A protein surface that mixes charged, polar and greasy side chains poses a chemical problem: a binder must cover the nonpolar groups while replacing the water it strips from the polar ones. Here that surface is formed by helices and loops of a DNA-binding CsgD family transcriptional regulator from Arthrobacter bambusae, and the binder is a 118-residue nanobody. Every structure and change in binding below is computed, and none is measured.

Target sequence: MMHAAAGSPFAARISADSSALDWIPADVSVLVIASDGSFSELPGRPAGEQLADGSSLRAAIARQWRSLPPCWRFLWIAPVHGSWHRVSVLRHRADSALVTERRMDPFRGLTRREVDVLHLVADGKTNAEIAQLLWVSTSTVSKHVEHLLQKLGTRSRVGLASTAIREGLHLLESPGLPHYSVTEQPLGLPRPDLDT

Starting nanobody: QVQLVESGGGLVQAGGSLRLSCVVSGSISDDYSMGWYRQAPGKQRELVAAINSDGDTKYVDSVKGRFTISKDNAKKTVYLQMNSLKPEDTADYFCNLYDWGSPGGDVWGQGTQVTVSS

A model of the two together, with the target as the first chain:
């Protein structure tokens, strides 16, 4: 059984060099994604639970990695247990990327709801727009923004946005009501609500 | 432990009506939203209607004017009145609770089937 796909020169080079991953801590999961959207596990580095074959995180990355910036870091909150994970997609030329995943503690005790609000603040939404997207009152949004200011130690909305970007606290997909949109784009086009 | 129990589904002819109920058991905060979602065979779950703690409502375009979401705070119940039903409304209907005063995730009911015959 082959352990790594030979579809990417980058994956092949990593797989052929047994020391190529020595600089990556053992608690960091790694995968390579090739131009055809296929993932390769690397010898001696089995994928962690969040990057397991068939995982929703793999599917989300495969769908959009070509449209991400070349070095993109985001927060993934596991659907089942709510554990926090830092994910990086590091593109190698146009034809492959290195994907890393590491468990992390919640940043400064932020709740999932506070992360949803923080993401939308960083995306430039007003409190009224956030209330509509998350279908809560504007007073609830205001309370969450106040908690974010206190927890992140900033006094302004611009400070919240810059902290979210600097600390990689934005999500891969924009939050909304807990549902899946049926407006998928099978041709890989960017979703309109995710464009910046 | 919060639980949601849906009821009111069934078989109905096109043009007919049904009323779904979702009863909340357990403690919830004053800051919440509740909604009805549906999932047809082979499709992903989609929002149908939502209501927040202030009573504001939201509907997917395909049900506007036909469905009405409402709540009864005293009974801790959310309703979906479905009128002028169409065969494309056939789905499993799920109640959802998103409690903003809780650090946990969403709560979902087990669902109730609605079948609209042509």
């Amino acid at each position: 059984m082959m352990h790594a796909a030979a579809g990417s020169p980058f994956a092949a080079r990593i797989s052929a060099d047994s020391s190529a991953l020595d600089w990556i801590p053992a608690d960091v999961s790694v995968l390579v994604i090739a131009s055809d959207g296929s993932f390769s596990e690397l010898p001696g580095r089995p994928a962690g639970e969040q990057l397991a074959d068939g995982s929703s995180l793999r599917a989300a990355i495969a769908r959009q990695w070509r449209s991400l910036p070349p070095c993109w870091r985001f927060l993934w909150i596991a659907p089942v247990h709510g554990s926090w994970h830092r994910v990086s997609v590091l593109r190698h030329r146009a034809d492959s990327a290195l994907v890393t995943e590491r468990r992390m503690d919640p940043f400064r005790g932020l709740t999932r709801r506070e992360v949803d609000v923080l993401h939308l603040v960083a995306d430039g939404k007003t409190n009224a727009e956030i209330a509509q997207l998350l279908w809560v009152s504007t007073s609830t949004v205001s309370k969450h923004v106040e908690h974010l200011l206190q927890k992140l130690g900033t006094r302004s909305r611009v400070g919240l946005a810059s902290t979210a970007i600097r600390e990689g606290l934005h999500l891969l997909e924009s939050p909304g009501l807990p549902h899946y949109s049926v407006t998928e784009q099978p041709l890989g086009l960017p979703r309109p609500d995710l464009d910046t | 432990q919060v639980q949601l129990v849906e009821s009111g589904g069934g078989l109905v002819q096109a043009g007919g009506s049904l009323r779904l109920s979702c009863v909340v058991s357990g403690s919830i905060s004053d800051d919440y939203s509740m909604g009805w979602y549906r999932q047809a065979p082979g499709k992903q779950r989609e929002l149908v209607a939502a209501i927040n703690s202030d009573g504001d409502t939201k509907y997917v375009d395909s049900v506007k004017g036909r469905f009405t979401i409402s709540k009864d705070n005293a009974k801790k119940t959310v309703y979906l009145q479905m009128n002028s039903l169409k065969p494309e409304d056939t789905a499993d209907y799920f109640c959802n609770l998103y409690d903003w005063g809780s650090p946990g995730g969403d709560v979902w009911g087990q669902g109730t089937q609605v079948t609209v015959s042509s």

Numbering is sequential along each chain, without an antibody scheme. Each mutant is built on, and compared with, the current lead. At first this is the starting nanobody, which the model cannot place reliably on the target.

## Mutant 1

D31R+S33E+G105V alters charges in CDR1 and adds a branched side chain to CDR3. None of the old residues has a dependable contact. Predicted binding is weaker, and the edits are dropped. The nanobody still lacks a defined position, so contacts cannot explain the decline.

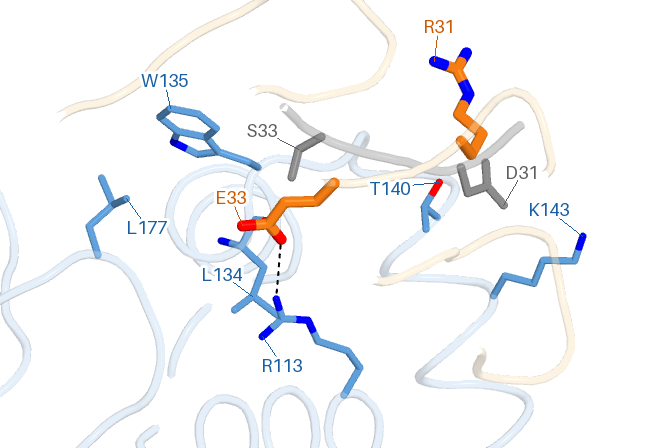
D31R and S33E with target Arg113, Trp135, Thr140 and Lys143; in all close-ups, old side chains are gray, new ones orange and target residues blue. In every panel, a dashed line is a polar contact in that particular model; the text goes by what most predictions agree on, which may be fewer bonds.

## Mutant 2

D54S+Y98R removes a negative charge from CDR2 and puts a positive one in CDR3, at positions with no established partners. The modelled interaction gets much stronger, and this becomes the current lead.

The nanobody now has a defined position. Its Arg98 lies against target Arg113 and hydrogen-bonds to the backbone of target Gly176, while Ser54 finds no lasting partner. Two arginines repel, but their flat guanidinium groups can stack, especially with an acid nearby. Arg98 is the more visible contributor, although losing the Asp54 charge may also help.

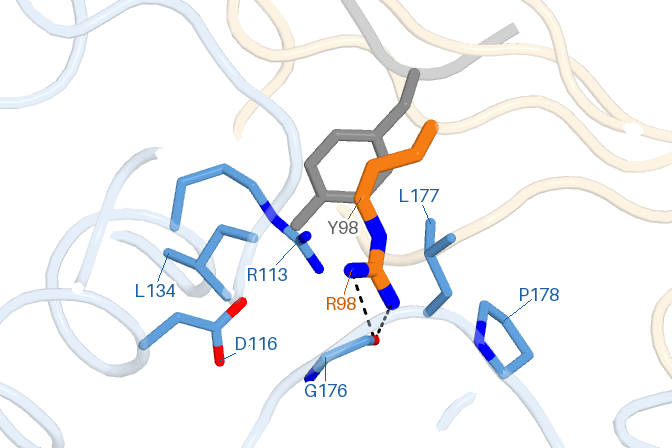
Y98R with target Arg113, Asp116, Gly176 and Leu177.

## Mutant 3

D56F+T57V+K58R+R98K changes three CDR2 residues at target Trp135, where Asp56 and Lys58 rest and Thr57 makes glancing contact. It also replaces the arginine beside target Arg113. The mutant underperforms in silico and is set aside.

The nanobody shifts. Phe56 reaches the target's tail at Gln185 and Pro190 to Pro192, and Arg58 meets target Trp135, Leu177 and Tyr180. However, Lys98 only grazes Arg113 and lacks the Gly176 bond, and binder Asp31 loses its hydrogen bond to target Ser137. Positive charge alone may be insufficient at position 98.

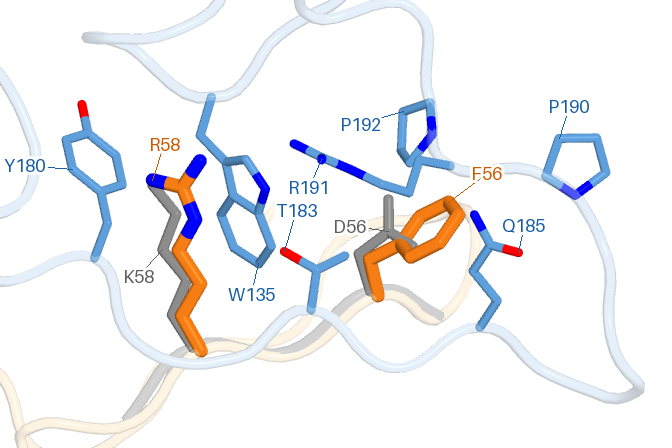
K58R and D56F, with the old binder laid onto the new pose, and target Trp135, Tyr180, Gln185 and Pro190 to Pro192.

## Mutant 4

D56G+G105Y removes a side chain resting on target Trp135 and enlarges a glycine that skims target Arg113. Predicted binding is essentially unchanged, so the current lead stays.

Gly56 retains only light contact, and Tyr105 engages no more than glycine did. With a small repositioning, binder Trp108 meets target Pro186 and the Asp31 bond to Ser137 disappears. Either these changes offset one another or each matters little.

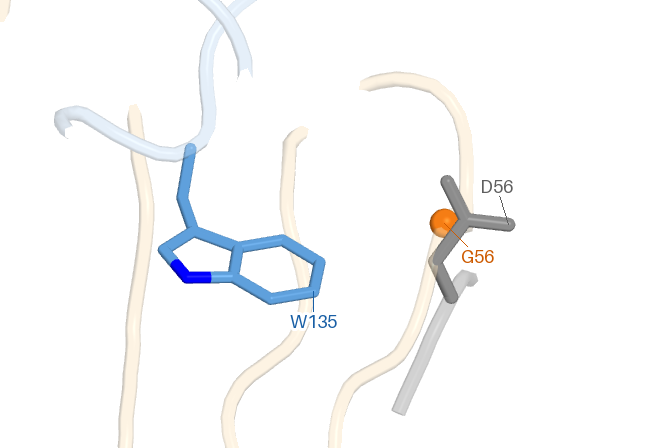
D56G with target Trp135.

## Mutant 5

D31N+K58D+R98M edits all three CDRs. Asp31 hydrogen-bonds to target Ser137 and Thr140, Lys58 leans on Trp135, and Arg98 adjoins Arg113. The combination is computed to be strongly unfavorable and is discarded.

No reliable binding arrangement remains. Methionine cannot donate arginine's hydrogen bonds, asparagine is a weaker acceptor than aspartate, and Asp58 lacks lysine's long chain for covering an indole. Any of these could contribute.

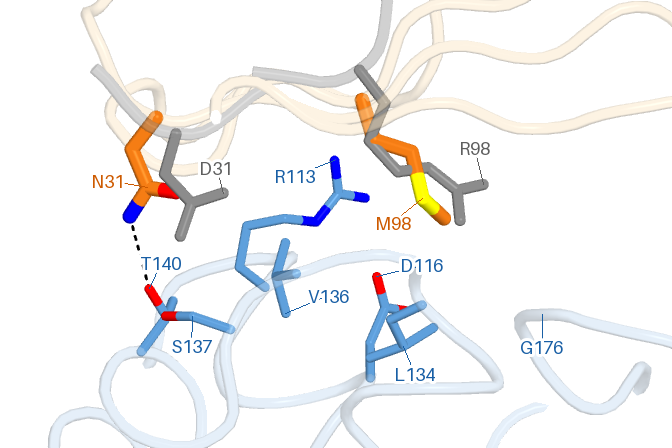
R98M and D31N with target Arg113, Ser137, Thr140 and Gly176.

## Mutant 6

D31W+I51N+T57S+R98W puts tryptophans in place of the aspartate bonded to target Ser137 and Thr140 and the arginine beside Arg113. Ile51 and Thr57 only brush target Trp135. Predicted binding is far weaker, and nothing is carried forward.

The model again cannot settle on a placement. Bulky rings may fit poorly where polar groups made directional bonds, and a polar residue at position 51 could disturb the nanobody's own core.

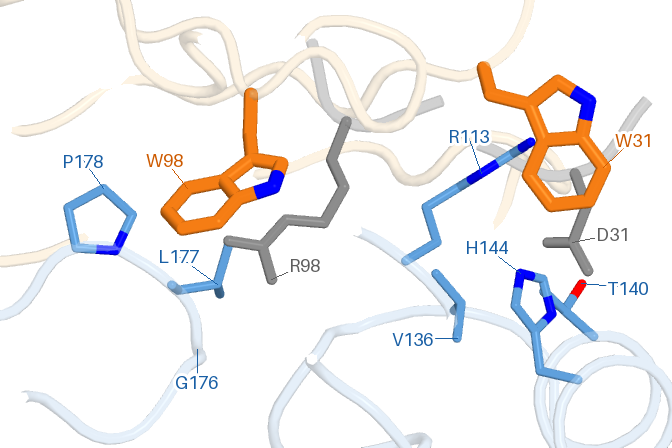
R98W and D31W with target Arg113, Thr140, His144 and Gly176.

## Mutant 7

In K58W+D99Q+W100E+G104V, the most extensively engaged of the old residues is Trp100, which nestles among target Arg113, Val117, Leu134, Val136, Thr140 and His144. Lys58 contacts Trp135, while Asp99 and Gly104 skim Arg113. The edits are expected to reduce affinity and are not kept.

The nanobody adopts a different orientation. Trp58 still meets Trp135, Val104 reaches target Pro79, and Gln99 loses contact. Glu100 forms a salt bridge with Arg113 but leaves the largely nonpolar patch, suggesting that an ion pair does not repay the loss of the buried ring.

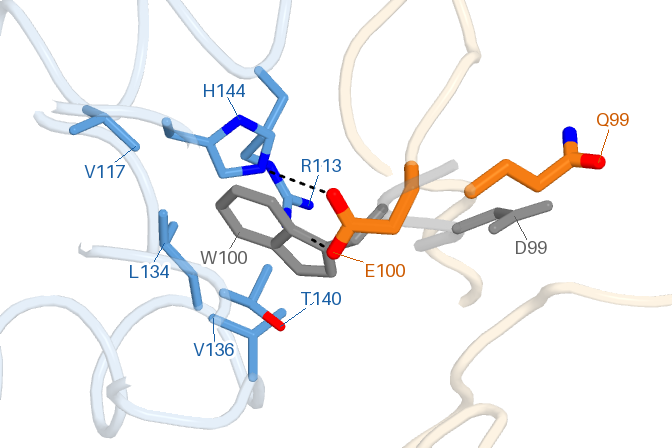
W100E and D99Q with target Arg113, Val117, Leu134, Val136, Thr140 and His144.

## Mutant 8

S33T+N52R+G104D enlarges two residues that lie against target Trp135 and makes an acid of a glycine at the edge of Arg113. This mutant outperforms the current lead in silico and replaces it.

The edited residues keep the same partners, while a shift costs the Asp31 bond to Ser137 and the Trp100 contact with Val117. The contacts therefore do not explain the gain. Plausibly, threonine and arginine cover the indole better, or Asp104 complements the nearby positive charge.

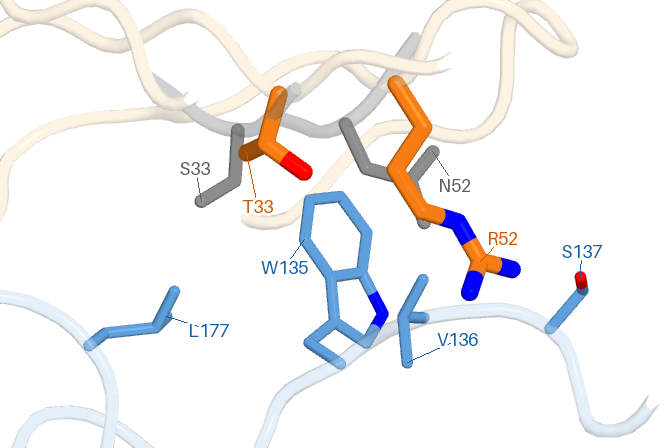
N52R and S33T with target Trp135, Val136, Ser137 and Leu177.

## Mutant 9

I51L+R98F+W100F+G105F places three phenylalanines in CDR3. They replace Arg98 beside target Arg113, Trp100 in its nonpolar patch, and Gly105 near target Arg112 and Arg113. Ile51 brushes Trp135. The modelled interaction gets much weaker, and the current lead stands.

A dependable placement is lost. Phenylalanine cannot reproduce the Arg98 bond to Gly176 and offers less surface than tryptophan, so simply making this loop aromatic appears insufficient.

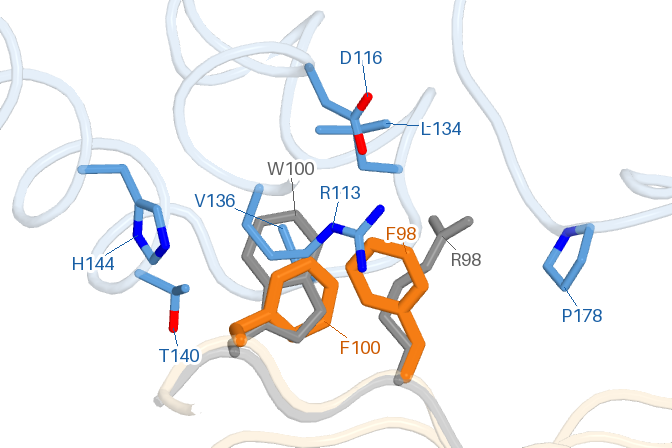
W100F and R98F, with the variant laid onto the earlier design's pose, and target Arg113, Leu134, Val136 and His144.

## Mutant 10

R52P+T57F+G105D replaces the arginine lying on target Trp135, a threonine at that ring's margin, and the glycine skirting Arg112 and Arg113. These edits are expected to reduce affinity sharply and are dropped.

Pro52 hardly reaches Trp135, Phe57 has no consistent partner, and Asp105 forms no salt bridge. The shifted nanobody gains hydrogen bonds from Thr33 to the Trp135 backbone and from Arg45 to target Tyr180, without recovering. Proline may both uncover the indole and distort CDR2.

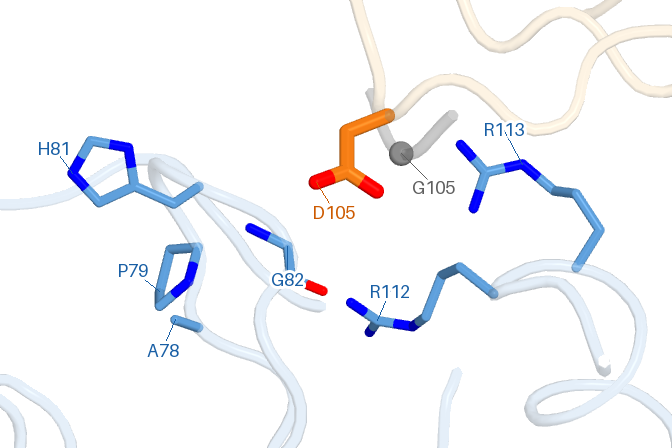
G105D with target Pro79, Arg112 and Arg113.

## Mutant 11

T57S+G105V changes two peripheral residues, one near target Trp135 and the other near Arg112 and Arg113. Predicted binding holds about level, and the pair is not adopted.

Ser57 remains marginal and Val105 makes no persistent contact. After a shift, binder Asp31 regains Ser137, and Asp104 takes over from Pro103 at target Thr111, adding a hydrogen bond. Both edited positions seem tolerant.

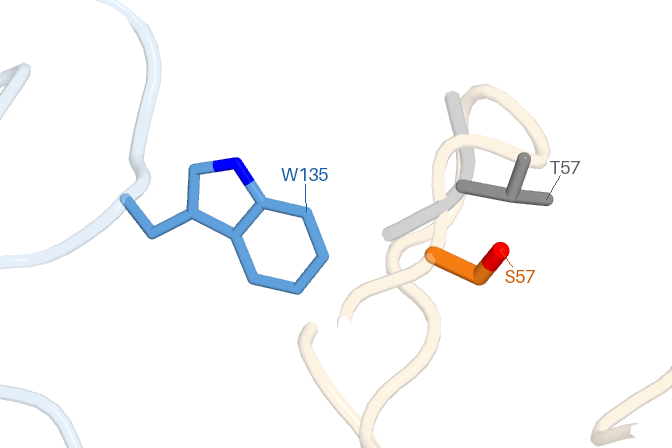
T57S with target Trp135.

## Mutant 12

D31M+S102N+P103L+D104E replaces the aspartate bonded to target Thr140 and three CDR3 residues. Pro103 rests on target Thr111, while Ser102 and Asp104 graze Arg113. The set is computed to be unfavorable and is left behind.

Met31 touches Thr140 without a hydrogen bond, Asn102 disengages, and Leu103 leaves Thr111. Glu104 meets Thr111 and bonds to the Arg112 backbone, but this may not offset the lost polar anchor and the rigidity of proline.

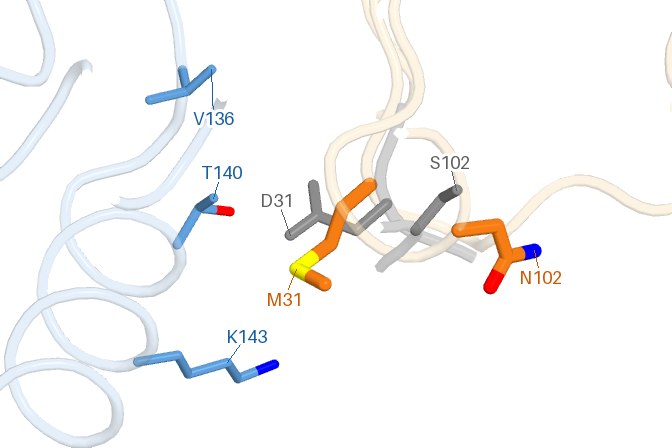
D31M and S102N with target Val136, Thr140 and Lys143.

## Mutant 13

R52Y+D106E exchanges the arginine on target Trp135 for a ring and lengthens the aspartate that forms a salt bridge with target Arg113. The mutant underperforms badly in silico, leaving the current lead in place.

Its position on the target becomes uncertain. Tyrosine may lack the flexibility and charge with which arginine fits against an indole, or the longer acid may misalign the salt bridge. This pair alone cannot distinguish the two.

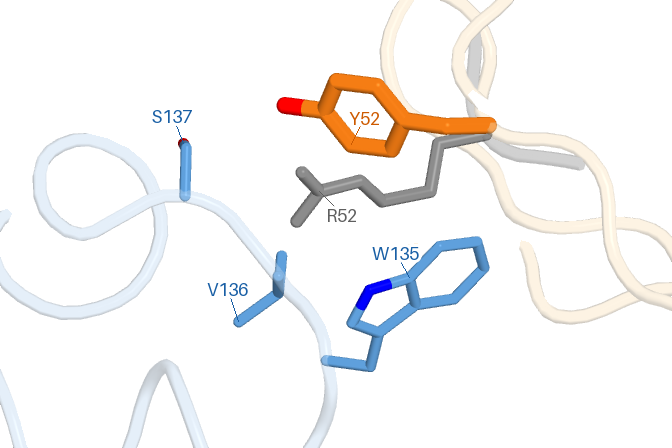
R52Y, with the variant laid onto the earlier design's pose, and target Trp135, Val136 and Ser137.

## Mutant 14

M34I+T57S+G105V+D106E combines the peripheral pair from mutant 11 with lengthening of the acid paired to target Arg113. Met34 has no regular contact with the target. Predicted binding is stronger, and all four edits enter the current lead.

Glu106 keeps the salt bridge, which points to R52Y as the likelier problem in mutant 13. Ile34 and Val105 stay off the interface, and Ser57 remains marginal. As the nanobody shifts, Asp31 bonds to Ser137, Thr33 reaches target Leu177, and Leu47 replaces Tyr37 against target Pro178, although Ala50 leaves Trp135. Since T57S+G105V was neutral alone, the gain probably involves M34I, D106E or an interplay among the edits.

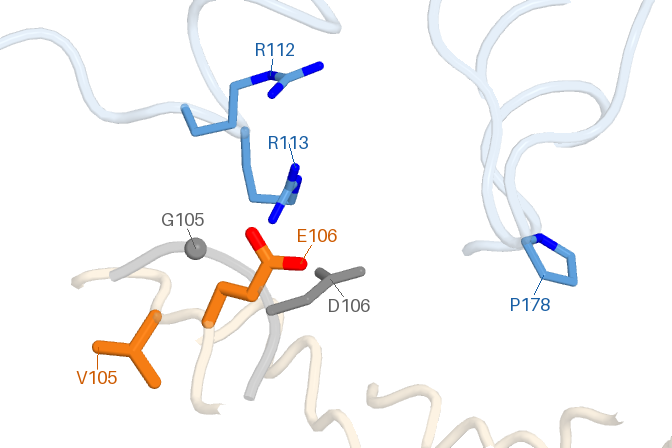
D106E and G105V with target Arg112, Arg113 and Pro178.

## Mutant 15

Y59F+R98P removes a hydroxyl from a residue with no consistent target contact and replaces the arginine lying against target Arg113. The modelled interaction gets far weaker, and the edits are rejected.

The nanobody takes up another orientation, with neither new residue engaged. R98P is the likelier cause, because proline removes the long side chain and constrains the base of CDR3.

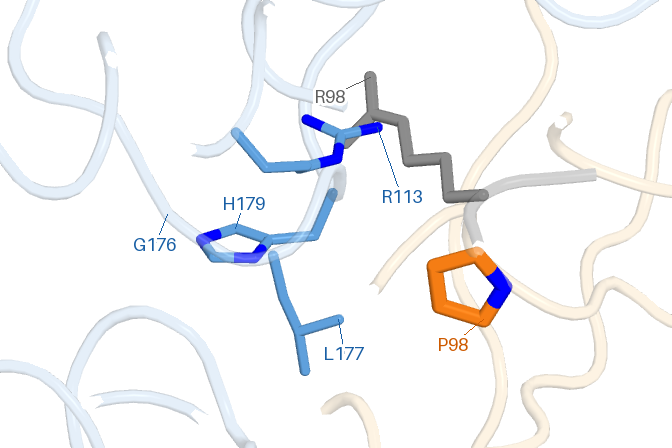
R98P with target Arg113, Gly176, Leu177 and His179.

## What the target wants

Mutant 14 is the best design overall, with a confidently modelled interface and far stronger predicted binding than the start. It carries S33T+M34I+N52R+D54S+T57S+Y98R+G104D+G105V+D106E.

Final nanobody: QVQLVESGGGLVQAGGSLRLSCVVSGSISDDYTIGWYRQAPGKQRELVAAIRSSGDSKYVDSVKGRFTISKDNAKKTVYLQMNSLKPEDTADYFCNLRDWGSPDVEVWGQGTQVTVSS

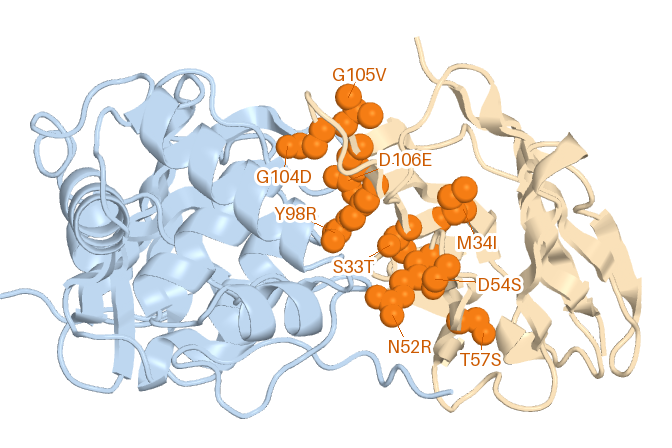
The whole final complex, with the target pale blue, the binder pale orange and side chains that differ from the start as orange spheres.

The predictions favor surrounding target Arg113 with CDR3 side chains: arginine at 98, an acid at 106 for the salt bridge, and tryptophan at 100, which also covers target Leu134, Val136, Thr140 and His144. Binder Asp104 adds hydrogen bonds to target Thr111 and His144, despite lying near target Glu114.

Around target Trp135, they favor threonine at 33 and long, positively charged side chains at 52 and 58. Aspartate at 31 suits the hydroxyls of target Ser137 and Thr140. Framework residues complete the interface, with Gln44 against target Ser56 and Leu47 against target Pro178. Positions 56, 57 and 105 appear more forgiving.

The predictions argue against replacing binder Arg98, even with lysine, against shrinking or charging Trp100, against proline or tyrosine at 52, and against giving up the Asp31 carboxylate. Each of these changes came with other edits, so the individual preferences remain inferences.